# Editing an antibody against a bacterial TIR domain

A tryptophan sits on a helix of this target, with an arginine one turn before it and a glutamate one turn after. The target is a TIR domain-containing protein from Pseudomonadota, possibly just one domain of it, and the binder is an antibody Fv.

Target sequence: MKYTSVINVFISHSWRYSNHYERLAGWLFETQWGNERTSLQFIDKSIPESSPVHSAVNDQELAMAIFQRIDQSDVVVIPTGMYANYSRWIKTEIDGAQAFRRPIVAVDLWGADRKSSIVSKAANEIVGWSGKSVVNSSWRQSGK

Starting Fv, numbered sequentially along each chain: VH: QVQLQQSGPGLVKPSGTLSLTCAVSGASNFGLGYNSWVRQSPGRGLEWIGGIFTMKRAKYSPSLKSRVTMSVDQPKNQFSLHLTSVTAADTAVYYCAREEERGHYWGQGTLVTVSS VL: DIQLTQSPSSLSVSVGDRVTITCRASQAVEDFLAWYQQKPGKAPKLLLYAASNLQSGVPSRFSGSGSGTDFTLTISSLQPEDFATYYCQHDFVSPFFGGGTKVEIK

In silico complex, binder last:
Amino acid sequence: MKYTSVINVFISHSWRYSNHYERLAGWLFETQWGNERTSLQFIDKSIPESSPVHSAVNDQELAMAIFQRIDQSDVVVIPTGMYANYSRWIKTEIDGAQAFRRPIVAVDLWGADRKSSIVSKAANEIVGWSGKSVVNSSWRQSGK
Amino acid sequence: QVQLQQSGPGLVKPSGTLSLTCAVSGASNFGLGYNSWVRQSPGRGLEWIGGIFTMKRAKYSPSLKSRVTMSVDQPKNQFSLHLTSVTAADTAVYYCAREEERGHYWGQGTLVTVSS
Amino acid sequence: DIQLTQSPSSLSVSVGDRVTITCRASQAVEDFLAWYQQKPGKAPKLLLYAASNLQSGVPSRFSGSGSGTDFTLTISSLQPEDFATYYCQHDFVSPFFGGGTKVEIK
């Protein structure tokens, strides 16, 4: 008998607009993972692909949508890197994850000597750009 | 070593369909890569056509999306490009490309000429 | 669409020169910018990704900087094998290539 573990994942909105999102989504949502006892099913709770107004000043509705999606998630996946220190979307996502006590998996896309960032400091786990690593960390952190 | 080998006709009649296939060898897991097509017109720069992970997850250039489809054949480790209703403006060198976790690979390029 | 404008469109340079190529995006693309080198008759070759990170096997004379909208590729001391056309490319919304910069020997 094989158990299905269902893991709700919020992928950072700052990634939503890049082909890196398509790779991550392919790994999590289009590839079968698990072991002999457990089959994994990842559910995408990220903000839909449609592009919101990008102005930080009028993003109150986006912030509420981010909080709502994170509240529906078991794990929050956020990129780490230099731009992450200054992205309002990433800060909102960290705030939401902390407010709802959802674990943060930080993904280091470039493996660079990027020192501290707000994502690196807030993350429960930091993984590199690897489908297996992201999946295993998301499973582990989800508690499922 | 991952290698991409392109195949397909180099001459297509106007209003016809351009069809190219990219065969991937040496990949440790074909299903975990992101596959794309890029073209280059003579004297012009590079133009992204589309990218595909699975048949359920494909993304196409807005300027071409009404005429383009891509497909993946996992058992054969191949992915393909189909561009319909071609005109002389579609004459270009077409490249397949593949991104894996630790590598970025390109095919050899195929000149496709759209001519009567 | 987020457009990329490269400058200059071409350069005539000598071996040993420091070469600087710029790429300007019409909207911010964060760090999602790559640089490619293409020699005649060959497929493009990735040089840098995420604005400043060297791809494996690329010589250290190549470097990149910038974020947001303004990006720079620098070759610190041009070598004979560096004759090529250089392209920037972002993948932020829909991948888009710059128009290219042709580097020719003087």

The heavy-chain loops meet that helix around target Arg23, Trp27 and Glu30, while the light-chain loops reach target Asn19, Tyr83 and Trp110. All structures and outcomes here are computed, not measured. Each variant is built on and compared with the reference, the best design so far.

## Heavy-chain N29D, K56G, A58S; light-chain P95E

Heavy-chain Asn29 and Ala58 make no steady contact, and Lys56 grazes target Glu30. Light-chain Pro95 packs on target Asn19. The variant scores far below the reference and has no reliable pose. Losing a rigid proline while adding a flexible glycine may loosen the loops.

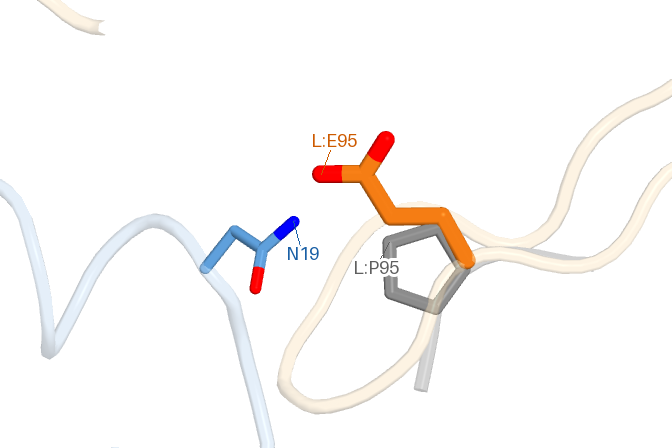
Light-chain P95E near target Asn19, overlaid on the reference pose, with the old side chain gray, the new one orange and target residues blue. Dashes in these pictures mark polar contacts in a single prediction; the text goes by what most predictions agree on, which may be fewer bonds.

## Heavy-chain Y34Q, E101Y; light-chain F32L, F92W

Heavy-chain Tyr34 packs on target Arg23, and Glu101 meets target Trp27, Ser130 and the Gly131 backbone. Light-chain Phe32 touches target Trp15, Ser18 and Tyr83, while Phe92 brushes target Tyr17. Predicted affinity is much lower, and docking is uncertain. Removing aromatic surfaces and a hydrogen-bonding carboxylate together may explain it.

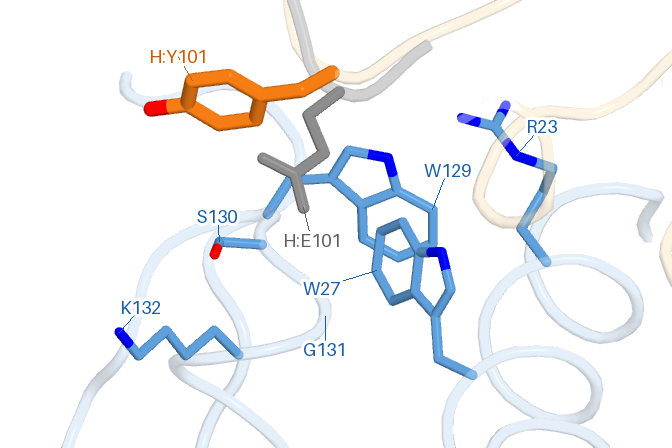
Heavy-chain E101Y near target Trp27, Ser130 and Gly131, overlaid on the reference pose.

## Heavy-chain F53I, E99L; light-chain N53R

Heavy-chain Phe53 lies across target Gly26, Trp27 and Glu30, and Glu99 forms a salt bridge with target Arg23. Light-chain Asn53 touches target Trp110. The combination is predicted to be very damaging, with no dependable pose. Leucine cannot pair with arginine, and isoleucine probably covers the flat patch at the glycine less well than a ring.

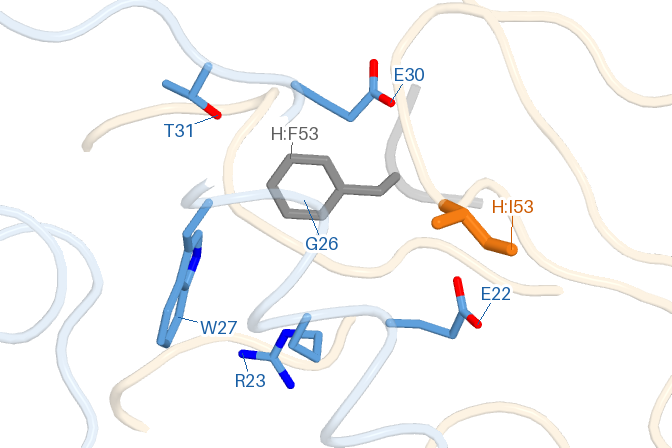
Heavy-chain F53I near target Gly26, Trp27 and Glu30, overlaid on the reference pose.

## Heavy-chain Y34W, K56R

Heavy-chain Tyr34 rests on target Arg23, and Lys56 only skims target Glu30. This variant scores above the reference and replaces it. Trp34 contacts both target Glu22 and Arg23, and heavy-chain Glu101 gains a hydrogen bond to target Ser130. Arg56 remains marginal, so the broader indole, well suited to lying against arginine, is the likelier contributor, although neither edit is tested alone.

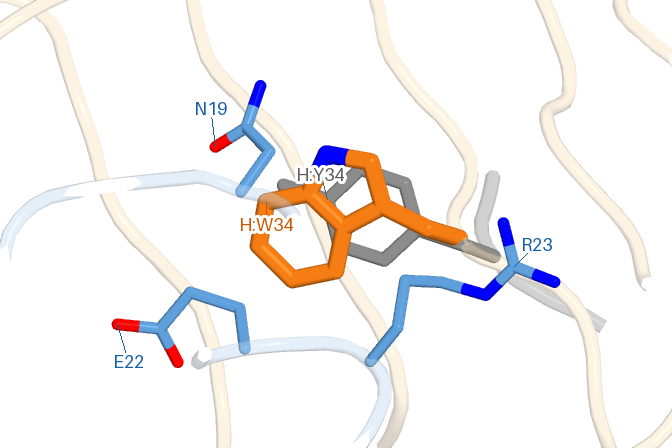
Heavy-chain Y34W beside target Asn19, Glu22 and Arg23.

## Heavy-chain L32I, M55K, A58T

Heavy-chain Leu32 packs on target Trp27, Thr31 and Trp33, its backbone bonding to Trp27. Met55 and Ala58 have no lasting contact. Predicted affinity is higher, and all three edits carry forward.

Ile32 keeps both tryptophans and the bond, while Thr58 stays uninvolved. The backbones of heavy-chain Thr54, Lys55 and Arg56 now hydrogen-bond to target Glu30, and that of Gly31 to target Thr31. Better seating of these loops may outweigh the loss of heavy-chain Glu99's packing on target Arg23 and the recent bond to target Ser130.

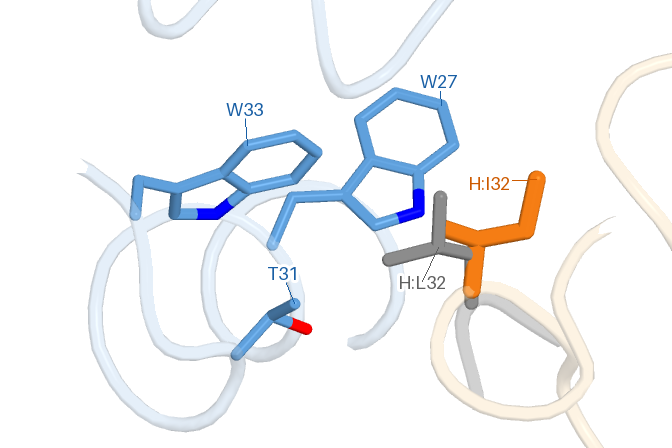
Heavy-chain L32I beside target Trp27, Thr31 and Trp33.

## Heavy-chain R57S; light-chain F32E, Y49N, V93F

Heavy-chain Arg57 forms a salt bridge with target Glu22 and touches Ala25 and Glu30. Light-chain Phe32 packs on target Ser18, Tyr49 on target Trp110, and Val93 pairs backbones with target Tyr17. The variant scores far below the reference.

The pose shifts. Ser57 hydrogen-bonds to target Glu30 but cannot supply the salt bridge. Glu32 moves to target Met82, Asn49 stays on target Trp110, and Phe93 loses the backbone pairing. These anchors may help hold the Fv in position.

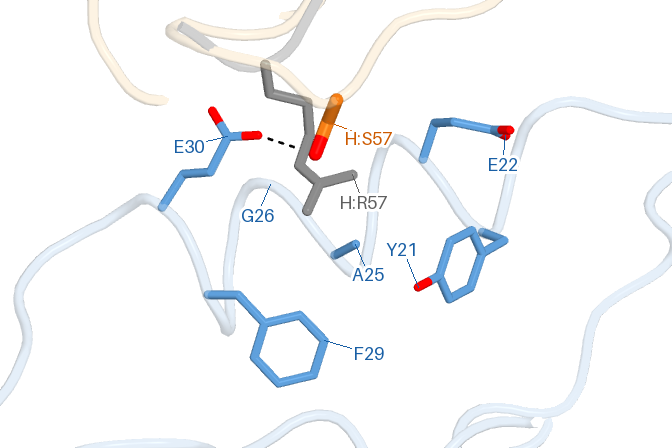
Heavy-chain R57S beside target Glu22, Ala25 and Glu30.

## Light-chain S52I, D91F

Light-chain Ser52 has no steady partner, and Asp91 packs on target Asn19. The pair is predicted to be tolerated, scoring about level, so the reference stays. Ile52 reaches target Arg114, Phe91 adds a backbone bond with target Asn19, and heavy-chain Arg57 gains a salt bridge to target Glu30. These gains may offset the lost backbone bonds from heavy-chain positions 54 to 56.

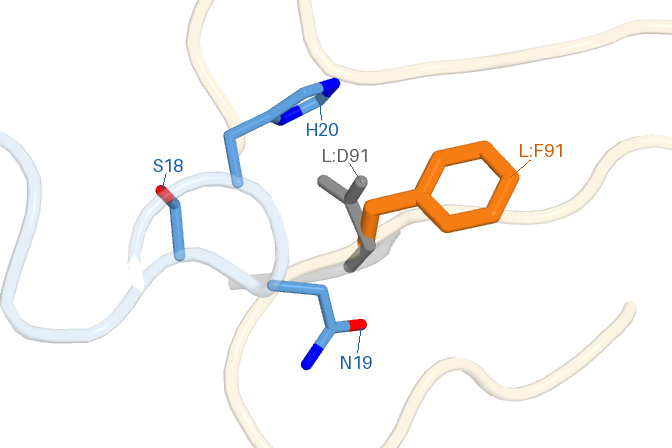
Light-chain D91F beside target Ser18, Asn19 and His20.

## Heavy-chain T54L; light-chain E30D, D31I, V93T

Heavy-chain Thr54 bonds to target Glu30 through both backbone and side chain. Light-chain Glu30 grazes target Tyr86, Asp31 has no steady contact, and Val93 pairs backbones with target Tyr17. The set is predicted to be advantageous and becomes the reference.

Leu54 keeps the backbone bond and packs on target Glu30. Ile31 packs on target Met82, Asp30 brushes target Ala84, and Thr93's backbone bonds to target Asn19. Trading an idle charge for hydrophobic contact with methionine is a plausible gain, but the credit cannot be divided.

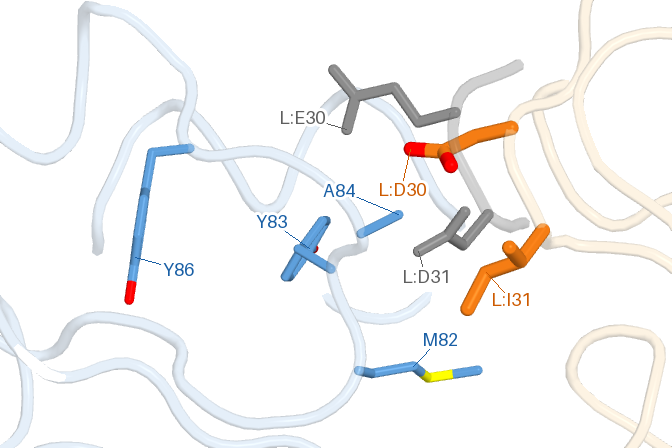
Light-chain D31I and E30D beside target Met82, Tyr83, Ala84 and Tyr86.

## Heavy-chain L54K; light-chain F92W

Heavy-chain Leu54 packs on and bonds to target Glu30, while light-chain Phe92 rests on target Tyr17. Predicted affinity is much lower. Lys54 bonds to the backbone of target Glu30, Trp92 extends to target Ser18 and Asn19, and salt bridges appear elsewhere. However, heavy-chain Gly31, Lys55 and Arg56 lose their backbone bonds, suggesting poorer seating on the helix.

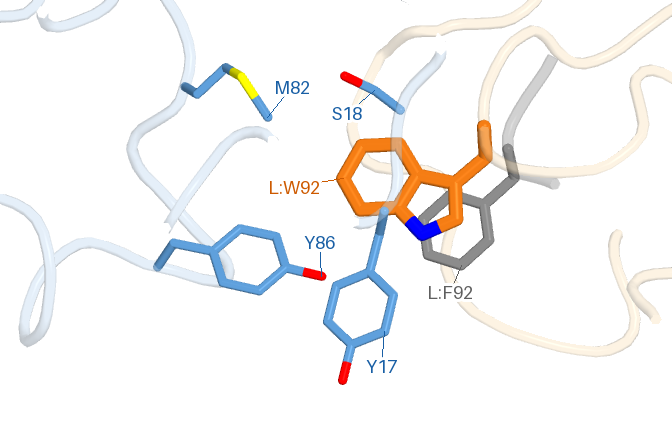
Light-chain F92W beside target Tyr17, Ser18, Met82 and Tyr86.

## Heavy-chain I32T, F53D; light-chain D30R, Y49N

Heavy-chain Ile32 and Phe53 both pack on target Trp27. Light-chain Asp30 skims target Ala84, and Tyr49 touches target Trp110. The variant scores far below the reference and lacks a trustworthy pose. Polar replacements probably suit the tryptophan poorly, and Asp53 would put negative charge near target Glu30.

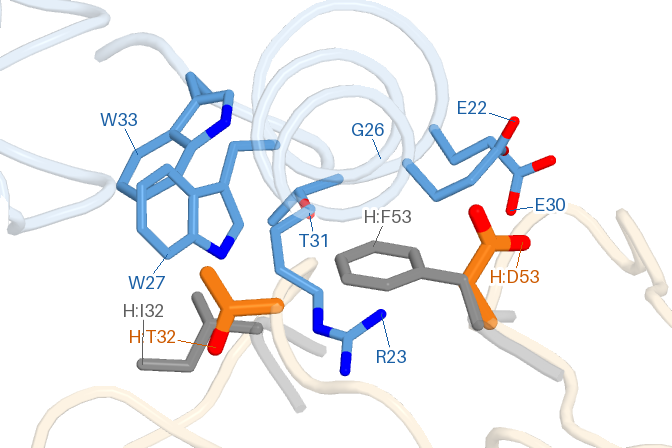
Heavy-chain F53D and I32T near target Gly26, Trp27, Glu30 and Trp33, overlaid on the reference pose.

## Heavy-chain I32L, W34Y

Heavy-chain Ile32 packs on target Trp27 and Trp33, and Trp34 on target Arg23. Restoring the starting residues lowers predicted affinity. Tyr34 still meets the arginine, and Leu32 keeps its backbone bond but no longer packs on target Trp27. This supports the isoleucine and tryptophan as a pair, without separating their contributions.

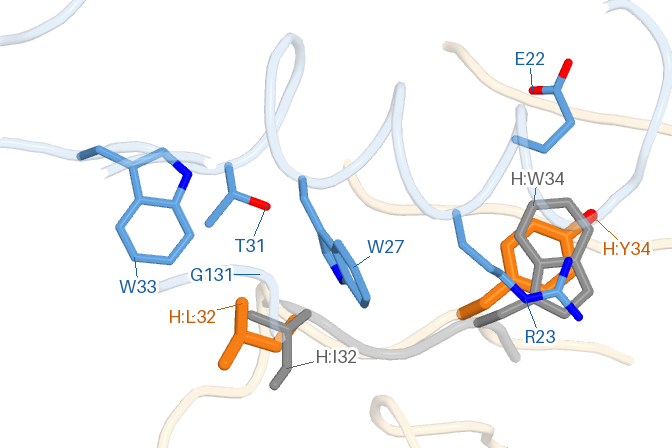
Heavy-chain I32L and W34Y beside target Arg23, Trp27 and Trp33.

## Heavy-chain N29F, R57N, R102M

Heavy-chain Arg57 pairs with target Glu22. Asn29 brushes target Trp33, and Arg102 skims the target loop around Trp110. The edits are predicted to be severely damaging, leaving the pose unresolved. Asparagine lacks arginine's reach and charge, so the lost salt bridge is one candidate cause.

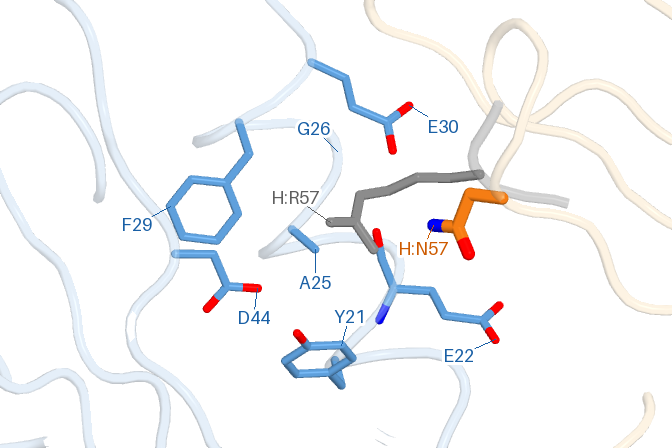
Heavy-chain R57N near target Glu22, Ala25 and Glu30.

## Heavy-chain W34D, L54A, R57K

Heavy-chain Trp34 covers target Arg23, Leu54 packs on target Glu30, and Arg57 pairs with target Glu22. The variant scores far lower, with no credible pose. Neither retaining charge at 57 nor offering the target arginine an aspartate rescues it, perhaps because so much packing surface is removed.

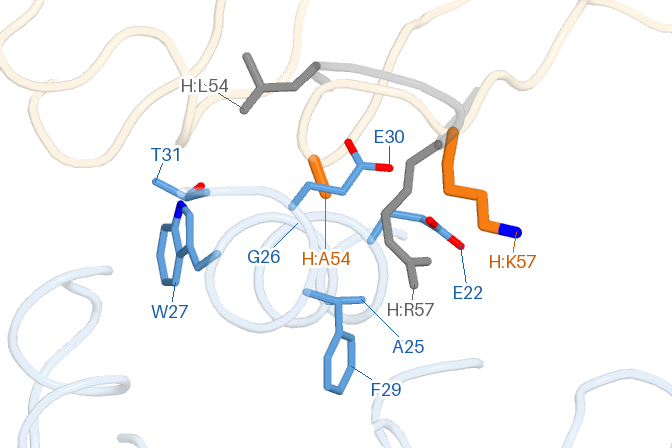
Heavy-chain R57K and L54A near target Glu22, Ala25 and Glu30, overlaid on the reference pose.

## Heavy-chain N29D, L54F; light-chain A50M, F92W

Heavy-chain Asn29 grazes target Trp33, and Leu54 holds target Glu30. Light-chain Ala50 has no steady contact, while Phe92 packs on target Tyr17. Predicted affinity falls sharply. Met50 reaches target Leu109, but Phe54 and Trp92 retain only faint contact, and heavy-chain Ile32 and Trp34 lose their packing on target Trp27 and Arg23, respectively. The added bulk may push the surfaces apart.

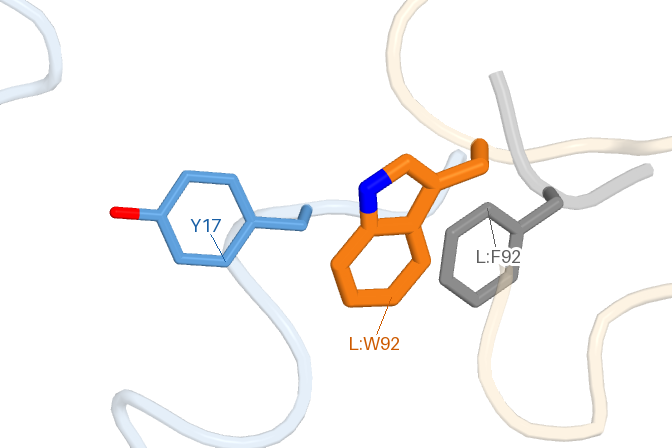
Light-chain F92W beside target Tyr17.

## Heavy-chain I32Q; light-chain F32Y, Y49W

Heavy-chain Ile32 packs on target Trp27 and Trp33. Light-chain Phe32 touches target His20 and Tyr83, and Tyr49 meets target Trp110. This variant scores far below the reference. Trp49 keeps its partner, but Gln32 loses packing on target Trp27, Tyr32 loses target Tyr83, and heavy-chain Lys59 no longer bonds to target Asn19. The more polar side chains may fit these aromatic patches less well.

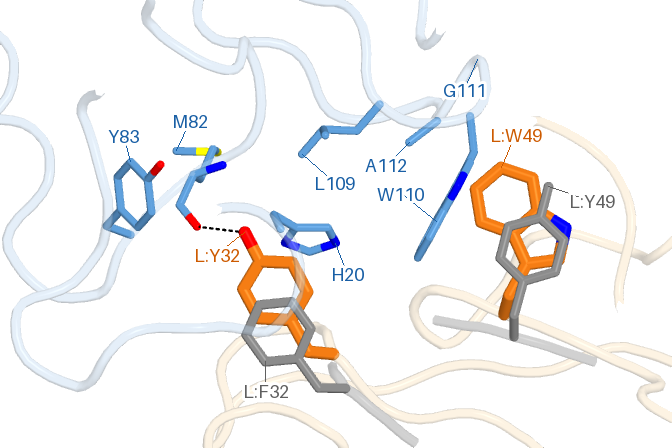
Light-chain F32Y and Y49W beside target His20, Tyr83 and Trp110.

## Heavy-chain R56K; light-chain Y49N

Heavy-chain Arg56 bonds to target Glu30 through its backbone, and light-chain Tyr49 packs on target Trp110. Predicted affinity is essentially unchanged, and the reference stands. Lys56 keeps the bond, which needs no particular side chain. Asn49 merely brushes the tryptophan, but new light-chain contacts with target Tyr17, Ser18 and Asn19 may compensate. Y49N is therefore unlikely to explain the earlier large drops by itself.

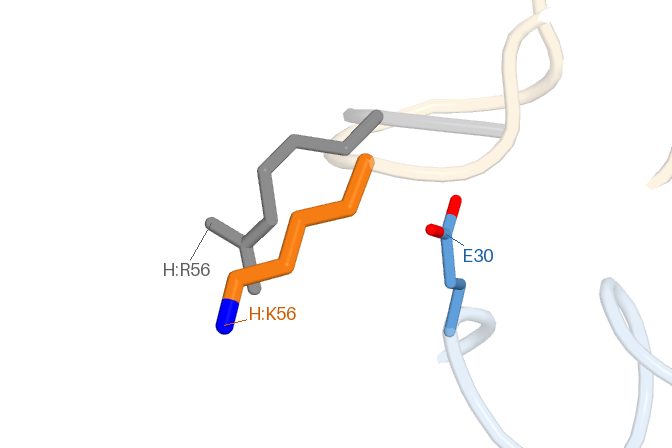
Heavy-chain R56K beside target Glu30.

## Heavy-chain N29I, G31L, L54Q, R56T

Heavy-chain Asn29 skims target Trp33, the Gly31 backbone bonds to target Thr31, and the Leu54 and Arg56 backbones bond to target Glu30. The set is predicted to be highly damaging, and no convincing pose emerges. Leucine may not fit where glycine approaches the target, though any of the edits could contribute.

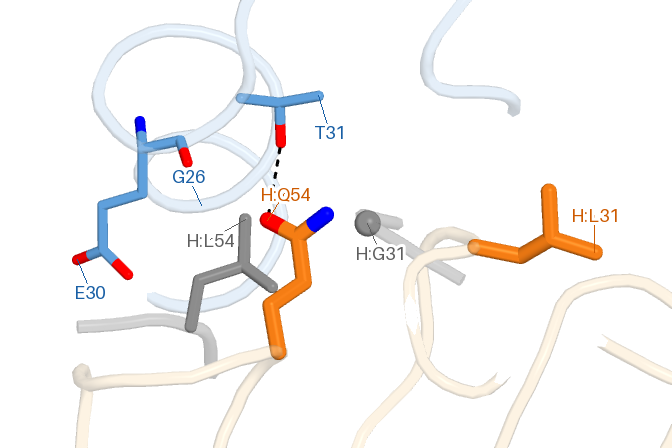
Heavy-chain L54Q and G31L near target Gly26, Glu30 and Thr31.

## The resulting design

The best design carries heavy-chain L32I, Y34W, T54L, M55K, K56R and A58T with light-chain E30D, D31I and V93T. It scores far above the start, with a confidently predicted interface.

Final sequence: VH: QVQLQQSGPGLVKPSGTLSLTCAVSGASNFGIGWNSWVRQSPGRGLEWIGGIFLKRRTKYSPSLKSRVTMSVDQPKNQFSLHLTSVTAADTAVYYCAREEERGHYWGQGTLVTVSS VL: DIQLTQSPSSLSVSVGDRVTITCRASQAVDIFLAWYQQKPGKAPKLLLYAASNLQSGVPSRFSGSGSGTDFTLTISSLQPEDFATYYCQHDFTSPFFGGGTKVEIK

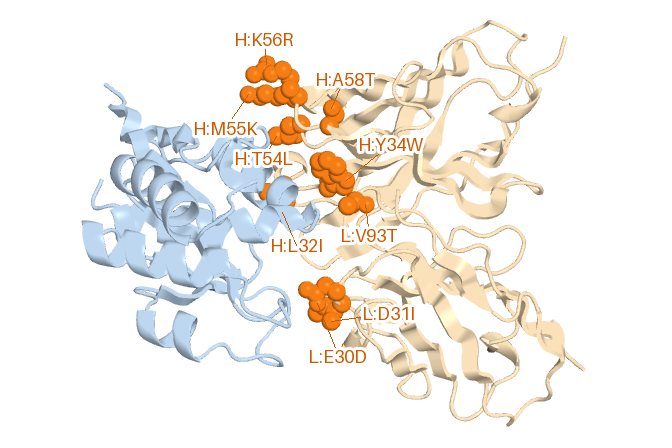
The whole final complex, with the target pale blue, the binder pale orange and side chains that differ from the start as orange spheres.

## What this target wants

The predictions favor hydrophobic packing along the target helix, supported by complementary charges. Among heavy-chain positions, that means Ile32 and Phe53 on target Trp27, Trp34 and Glu99 on target Arg23, Arg57 against target Glu22, and Glu101 by the target Gly131 backbone. Target Glu30 takes backbone hydrogen bonds from heavy-chain positions 54 to 57, with leucine preferred at 54 and either arginine or lysine tolerated at 56.

Among light-chain positions, the predictions favor nonpolar Ile31, Phe32 and Phe92 against target Met82, Tyr83 and Tyr17, respectively, with hydrogen bonds from positions 91 and 93 to target Asn19.

They argue against polar residues at heavy-chain 32 and 53, loss of the ring at 34, replacement of Gly31 or Arg57, and tryptophan at light-chain 92. Because every variant combines edits, these preferences remain inferences about individual positions.